The target is a DUF6455 domain-containing protein from Alphaproteobacteria. Its binding site is a helical surface where aromatic and aliphatic side chains lie among charged ones.

Target sequence: MAQIPLGDIERHFWLTRSVARTIGVSFTEALAEKRLTEEGYAELITRCRAAGCTERCQLWLACQQGRAEAAPEFCTNAEALDRLR

The binder is a 123-residue nanobody, which starts as: QWQLVESGGGLVQAGGSLRLSCTASGFTFSNYIMGWYRQTAGNEREWVAFILVGGVTLYADSVKGRFTISRDNAKNTVYLQMNSLKPEDTAVYYCAARDEDTATPFDSDNSYWGQGTPVTVSS

In silico complex, binder last:
């Protein structure tokens, strides 16, 4: 079986930020307040790239009207994002 | 009216260096995520680098270690230092600015784009 390639870093940068913002997390604020390290931020993006959930995530984002109470259950970053709230 | 004006493109030999600049006006530069993209004929625009409001940088794998993005908020300018250039780096390079509140990469109306500066890397 061939390895599944990682998703585009730029696409998953925006997907990760979009999910975070939808649940009330600002990465800019978290980094400034040291609640998130630069390494931790890179890890969030990498997990999103590896997860294979781009289409589900895009659909979930399109269905949100304003803030959501939590990241979607399929999101591999759900625990990490919840901790940053 | 906002503007983004790129400069610094040109012809360079493989292994060489160029420094691109992008000067902004008409918006609060320090509040925007700044980025560089590039495009070859017949292809979709490819992301190159971002620099966040707080200064954290991100790079495409194809340029990591060779390109450095930086910003000077006092001059409303973002730079792309391109070292160890390869023929595959040949493209038109575009500066982009996005409000930190942009929700999705699919909403291009929330981005400001420059007109582009061509870079040719000869073998």

All structures and binding effects here are computed, not measured, and may be mistaken. Numbering is sequential along each chain and follows no antibody scheme.

In the starting model, binder Ile33 (CDR1) and Phe50 (CDR2) lie against target Phe13 and Trp14. The binder's framework Tyr37 hydrogen-bonds to target Glu10, while CDR3 reaches target Trp14, Arg21, Thr28 and Gln58. Each candidate is built on the template, the best design so far, and compared with it.

D101R/F106A, when placed in the template, leaves predicted binding about where it was. In CDR3, binder Asp101 only grazes target Arg21, whereas Arg101 makes a backbone hydrogen bond to it. Binder Ala106 gives up the phenyl ring's contact with target Gln58. The effects may cancel or both be small, and neither mutation is kept.

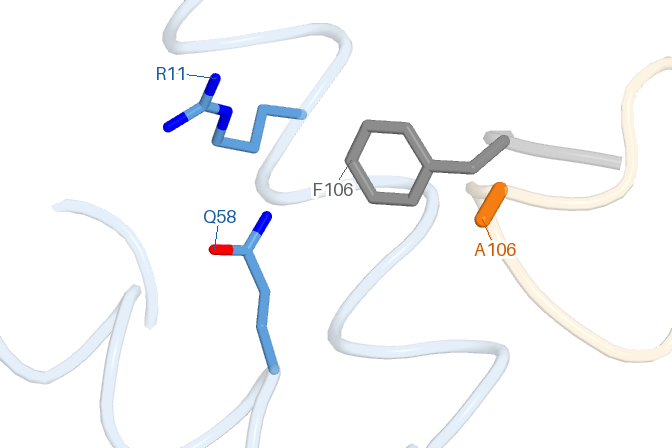
F106A beside target Arg11 and Gln58, with the old side chain gray, the new one orange and target residues blue. In every panel, a dashed line is a polar contact in that particular model; the description keeps to bonds found in a majority of the models.

With I33L/F50V/F106R, the binder's predicted hold is far looser. No reliable pose emerges, so the new contacts are unknown. In the template, binder Ile33 and Phe50 together cover target Phe13 and Trp14, and reshaping that pair may spoil the fit, although the third mutation could contribute.

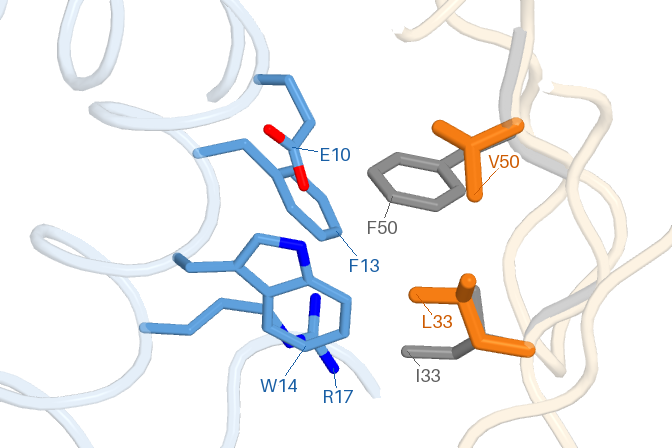
I33L/F50V laid onto the earlier design's pose, with target Glu10, Phe13, Trp14 and Arg17.

The modelled interface for I33D/F50N is far worse than the template's, and the binder cannot be placed with confidence. Two hydrophobic side chains become small and polar. Burying a carboxylate and an amide against target Phe13 and Trp14 would probably cost hydration with little in return.

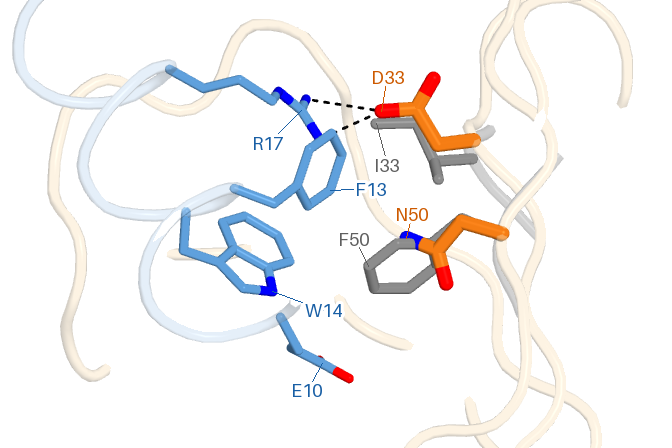
I33D/F50N with target Glu10, Phe13, Trp14 and Arg17.

For this binder, I33Y/F50W is predicted to hinder binding severely. Again the pose is uncertain. Aromatic side chains could suit target Phe13 and Trp14 chemically, so the likelier problem is that the enlarged pair overfills the space.

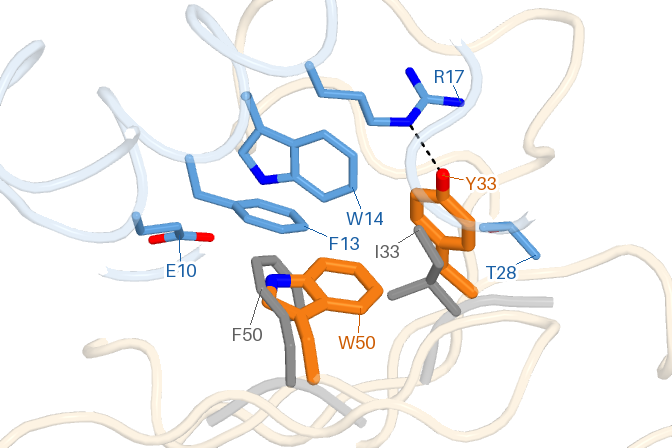
I33Y/F50W with target Glu10, Phe13, Trp14, Arg17 and Thr28.

I33L/F50M/L52P is expected to be about neutral for binding, relative to the template. Binder Leu33 still meets target Phe13 and Trp14. Binder Met50 keeps target Glu10 and Phe13 but loses Trp14, and binder Pro52 keeps target Phe13 but loses Tyr41. The patch apparently accepts some nonpolar replacements of similar size. The template is unchanged.

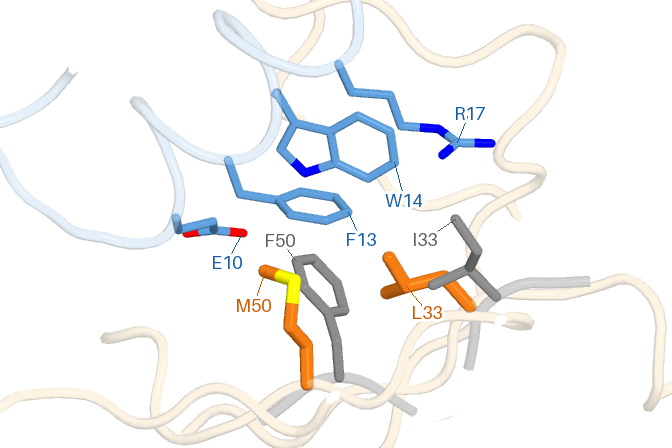
I33L/F50M with target Glu10, Phe13, Trp14 and Arg17.

Placing F50R/P105K in the template shifts predicted binding unfavorably. Binder Phe50 and Pro105 both rest on target Trp14 beforehand, and the candidate has no dependable pose. Long, charged side chains may be poor substitutes for that nonpolar packing, even with target Glu10 nearby.

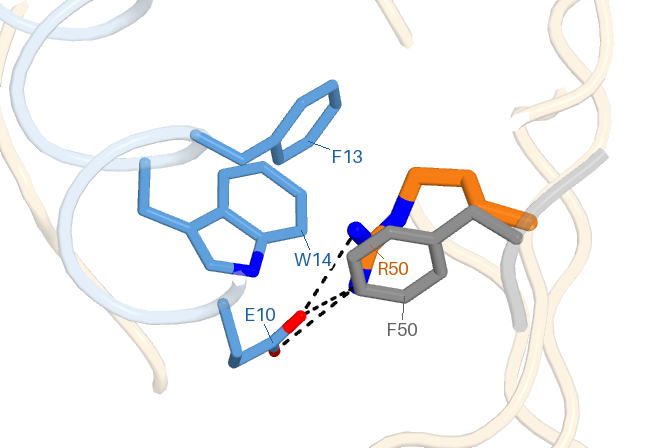
F50R with target Glu10, Phe13 and Trp14.

With F106R alone, the computed hold is neither tighter nor looser, and the mutation is not kept. Binder residue 106 lets go of target Gln58, while binder Ile33 picks up target Arg17. Since I33L is also tolerated in one combination, suspicion for the I33L/F50V/F106R result falls on F50V, though it has not been isolated.

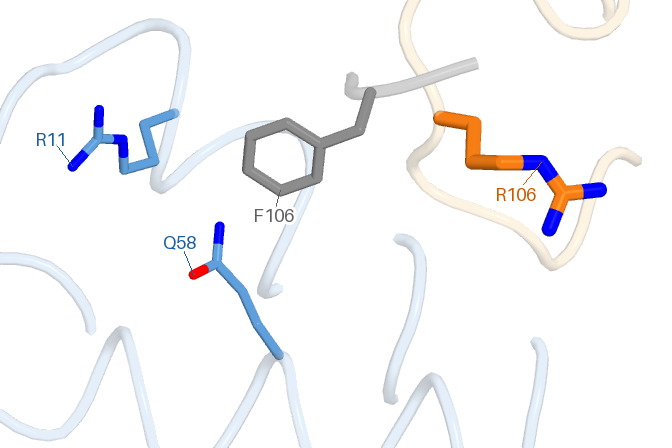
F106R with target Arg11 and Gln58.

The predicted interface for L58F/Y59F/D101S is about equal to the template's. In CDR2, binder Phe58 adds target Tyr41 to the leucine's contacts with Phe13 and Ile45. Binder residues 59 and 101 still only brush target Ile9 and Arg21, respectively. The wider packing brings no net gain, and the template stands.

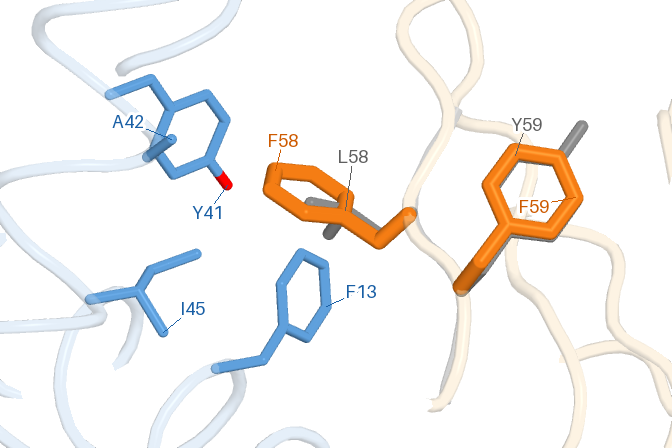
L58F/Y59F with target Phe13, Tyr41, Ala42 and Ile45.

For this binder, T102Q is modelled as binding-neutral and is not adopted. Threonine and glutamine alike scarcely reach target Arg21, which suggests that this CDR3 side chain contributes little.

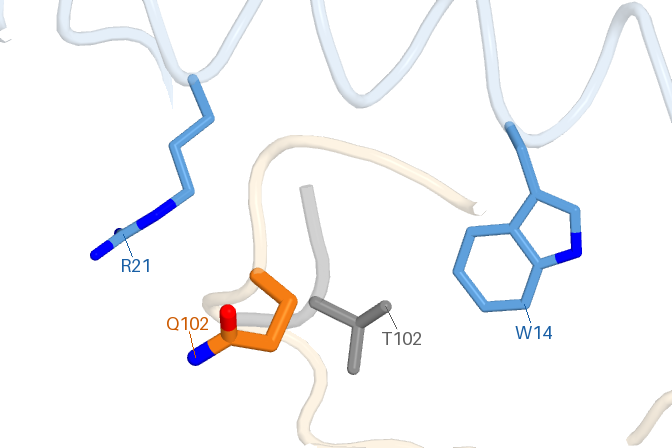
T102Q with target Trp14 and Arg21.

R98Q is likely neutral for predicted binding, relative to the template. Binder residue 98 trades packing against target Trp14 for a hydrogen bond to Arg17, and the pose moves. Binder Ile33 and Phe50 lose target Trp14, and binder Glu100 switches its hydrogen bond from target Thr28 to Tyr41. New contacts, from binder Ile33 to target Arg17 and binder Leu58 to target Ile9, may compensate. The template stays.

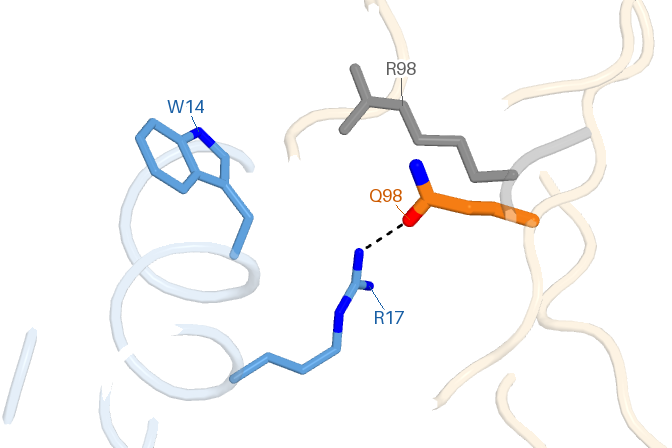
R98Q with target Trp14 and Arg17.

D101I/T102S/P105D, introduced into the template, leaves computed binding essentially unchanged. Binder residue 101 remains at the fringe of target Arg21, and binder Ser102 makes no lasting contact. Binder Asp105 loses the proline's packing against target Trp14 and only skims Ser18. These side chains seem dispensable in this template, and none of the mutations is kept.

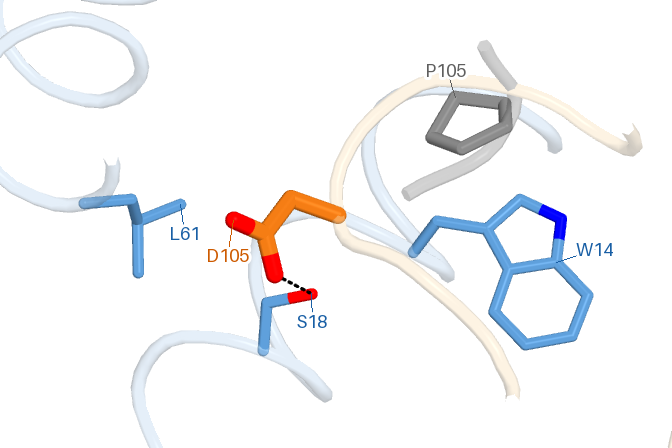
P105D with target Trp14, Ser18 and Leu61, the old binder laid onto the new pose.

With E100D, the binder's predicted hold is tighter. Binder Glu100 has a backbone hydrogen bond to target Arg21 and a hydrogen bond to Thr28. Asp100 keeps the latter and forms salt bridges with target Arg17 and Arg21. The charge is the same, so removing one methylene probably positions the carboxylate better for the arginines. This candidate becomes the template.

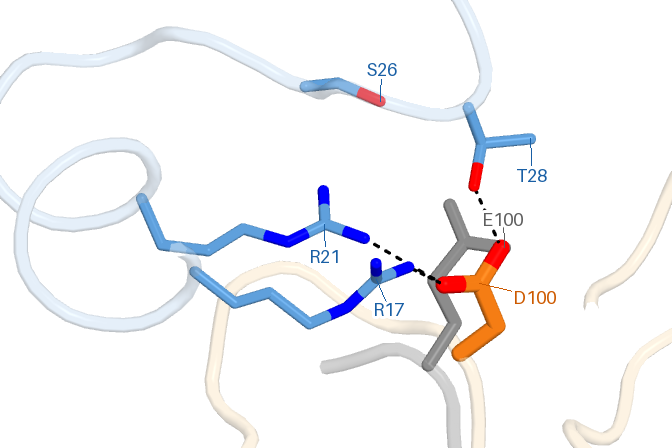
E100D with target Arg17, Arg21, Ser26 and Thr28.

The modelled interface for L58F/D101R/T104G is better than the template's. Binder Leu58 here meets only target Phe13, whereas Phe58 also covers Tyr41 and Ile45. Binder Arg101 and Gly104 touch the target only lightly, but their neighbors change. Binder Thr102 gains a backbone hydrogen bond to target Arg21, binder Ala103 settles on target Trp14, and binder Asp100 loses its salt bridge to target Arg21.

Glycine may let the loop reseat while the ring fills a hydrophobic patch. L58F and D101R each appear in earlier neutral candidates, however, and no single mutation can be credited. All three carry forward.

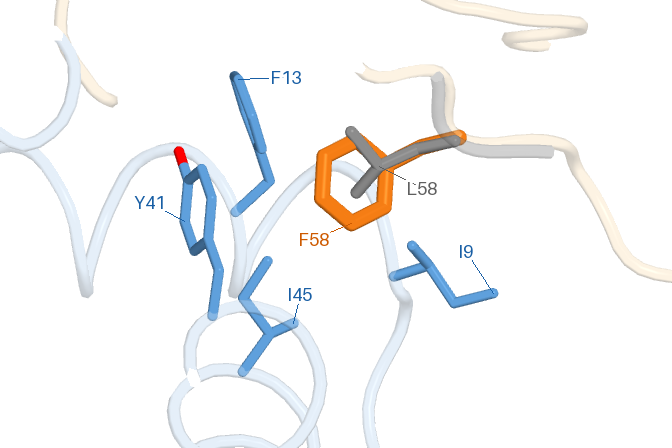
L58F with target Ile9, Phe13, Tyr41 and Ile45.

For this binder, L52V/R98W is predicted to help binding. Binder Val52 retains target Phe13 and Tyr41, and binder Trp98, like the arginine, lies against target Trp14. Elsewhere, binder Val56 gains target Leu31 and Tyr41, and binder Arg101 gains a backbone hydrogen bond to target Arg21. The smaller valine may let CDR2 sit closer, and the indole may offer a broader packing surface. Both mutations enter the template, their shares unresolved.

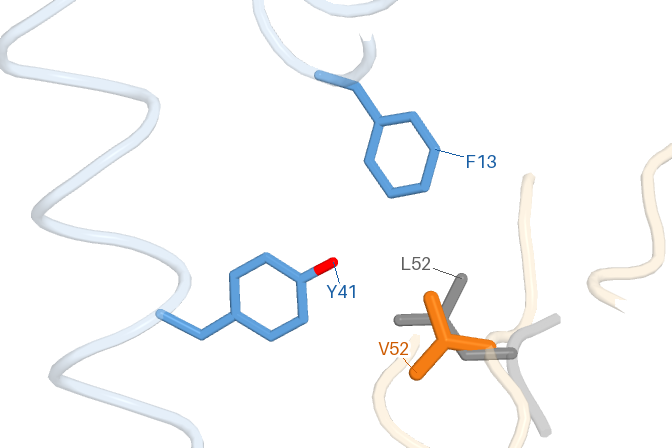
L52V with target Phe13 and Tyr41.

F58L/W98Q/D100E is expected to be strongly detrimental to binding, relative to the template. Binder Leu58 loses target Tyr41, binder Gln98 leaves target Trp14, and binder Glu100 keeps its hydrogen bonds but lacks the salt bridge to target Arg17. New contacts from binder Thr102, Ala103 and Pro105 apparently cannot offset the combined loss of aromatic packing and charge pairing. The candidate is dropped.

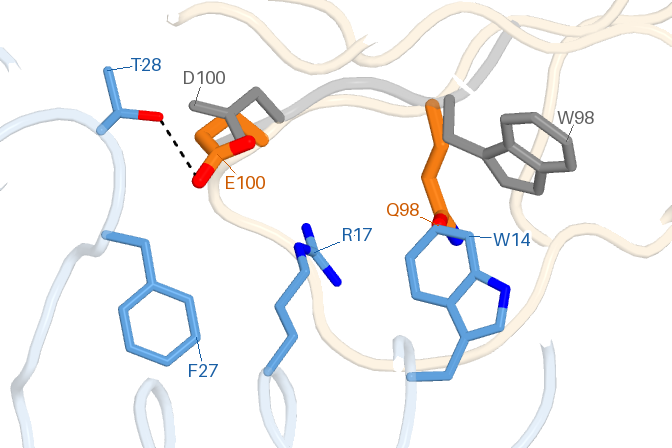
W98Q/D100E with target Trp14, Arg17, Phe27 and Thr28.

R101N, when placed in the template, shifts predicted binding very unfavorably and is not kept. Binder residue 101 loses its backbone hydrogen bond to target Arg21. Farther away, binder Ile33 loses target Trp14 and binder Val56 loses target Leu31 and Tyr41, despite new contacts with target Ile9, Arg17 and Ser26. Position 101 accepts several residues in the starting design, so arginine may support a loop arrangement specific to this template. The contacts do not fully explain the size of the loss.

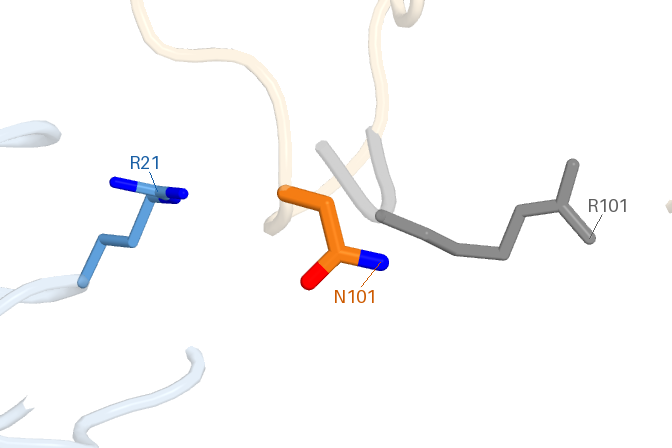
R101N with target Arg21.

The best design is the candidate that adds L52V/R98W. It carries L52V/L58F/R98W/E100D/D101R/T104G in all, with a confidently modelled interface and predicted binding far better than the start's.

Final sequence: QWQLVESGGGLVQAGGSLRLSCTASGFTFSNYIMGWYRQTAGNEREWVAFIVVGGVTFYADSVKGRFTISRDNAKNTVYLQMNSLKPEDTAVYYCAAWDDRTAGPFDSDNSYWGQGTPVTVSS

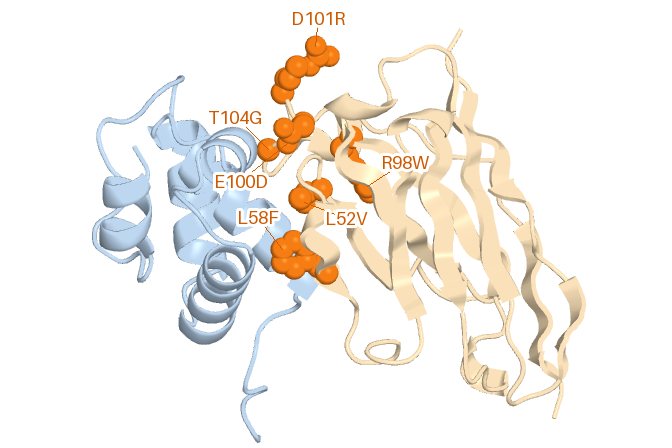
The final complex, with the target pale blue, the binder pale orange and side chains that differ from the start as orange spheres.

The predictions favor a binder that covers target Phe13 and Trp14 with well-fitted nonpolar side chains. Binder Ile33 and Phe50 do this, with leucine and methionine tolerated, while framework Tyr37 and Trp47 meet target Glu10. Around that core, the favored combination has binder Val52, Val56 and Phe58 against target Tyr41, and binder Trp98 against target Trp14.

At the polar edge, the predictions favor the short acid Asp100 on the binder, facing target Arg17 and Thr28. In the final loop, which includes Gly104, they also favor keeping binder Arg101 beside target Arg21. Binder side chains 102 and 106 look permissive, at least in the starting design. The changes to avoid are making the binder's 33/50 pair polar, charged, much smaller or much bulkier, giving up Phe58, Trp98 and Asp100 together, and putting asparagine at 101 in the final loop.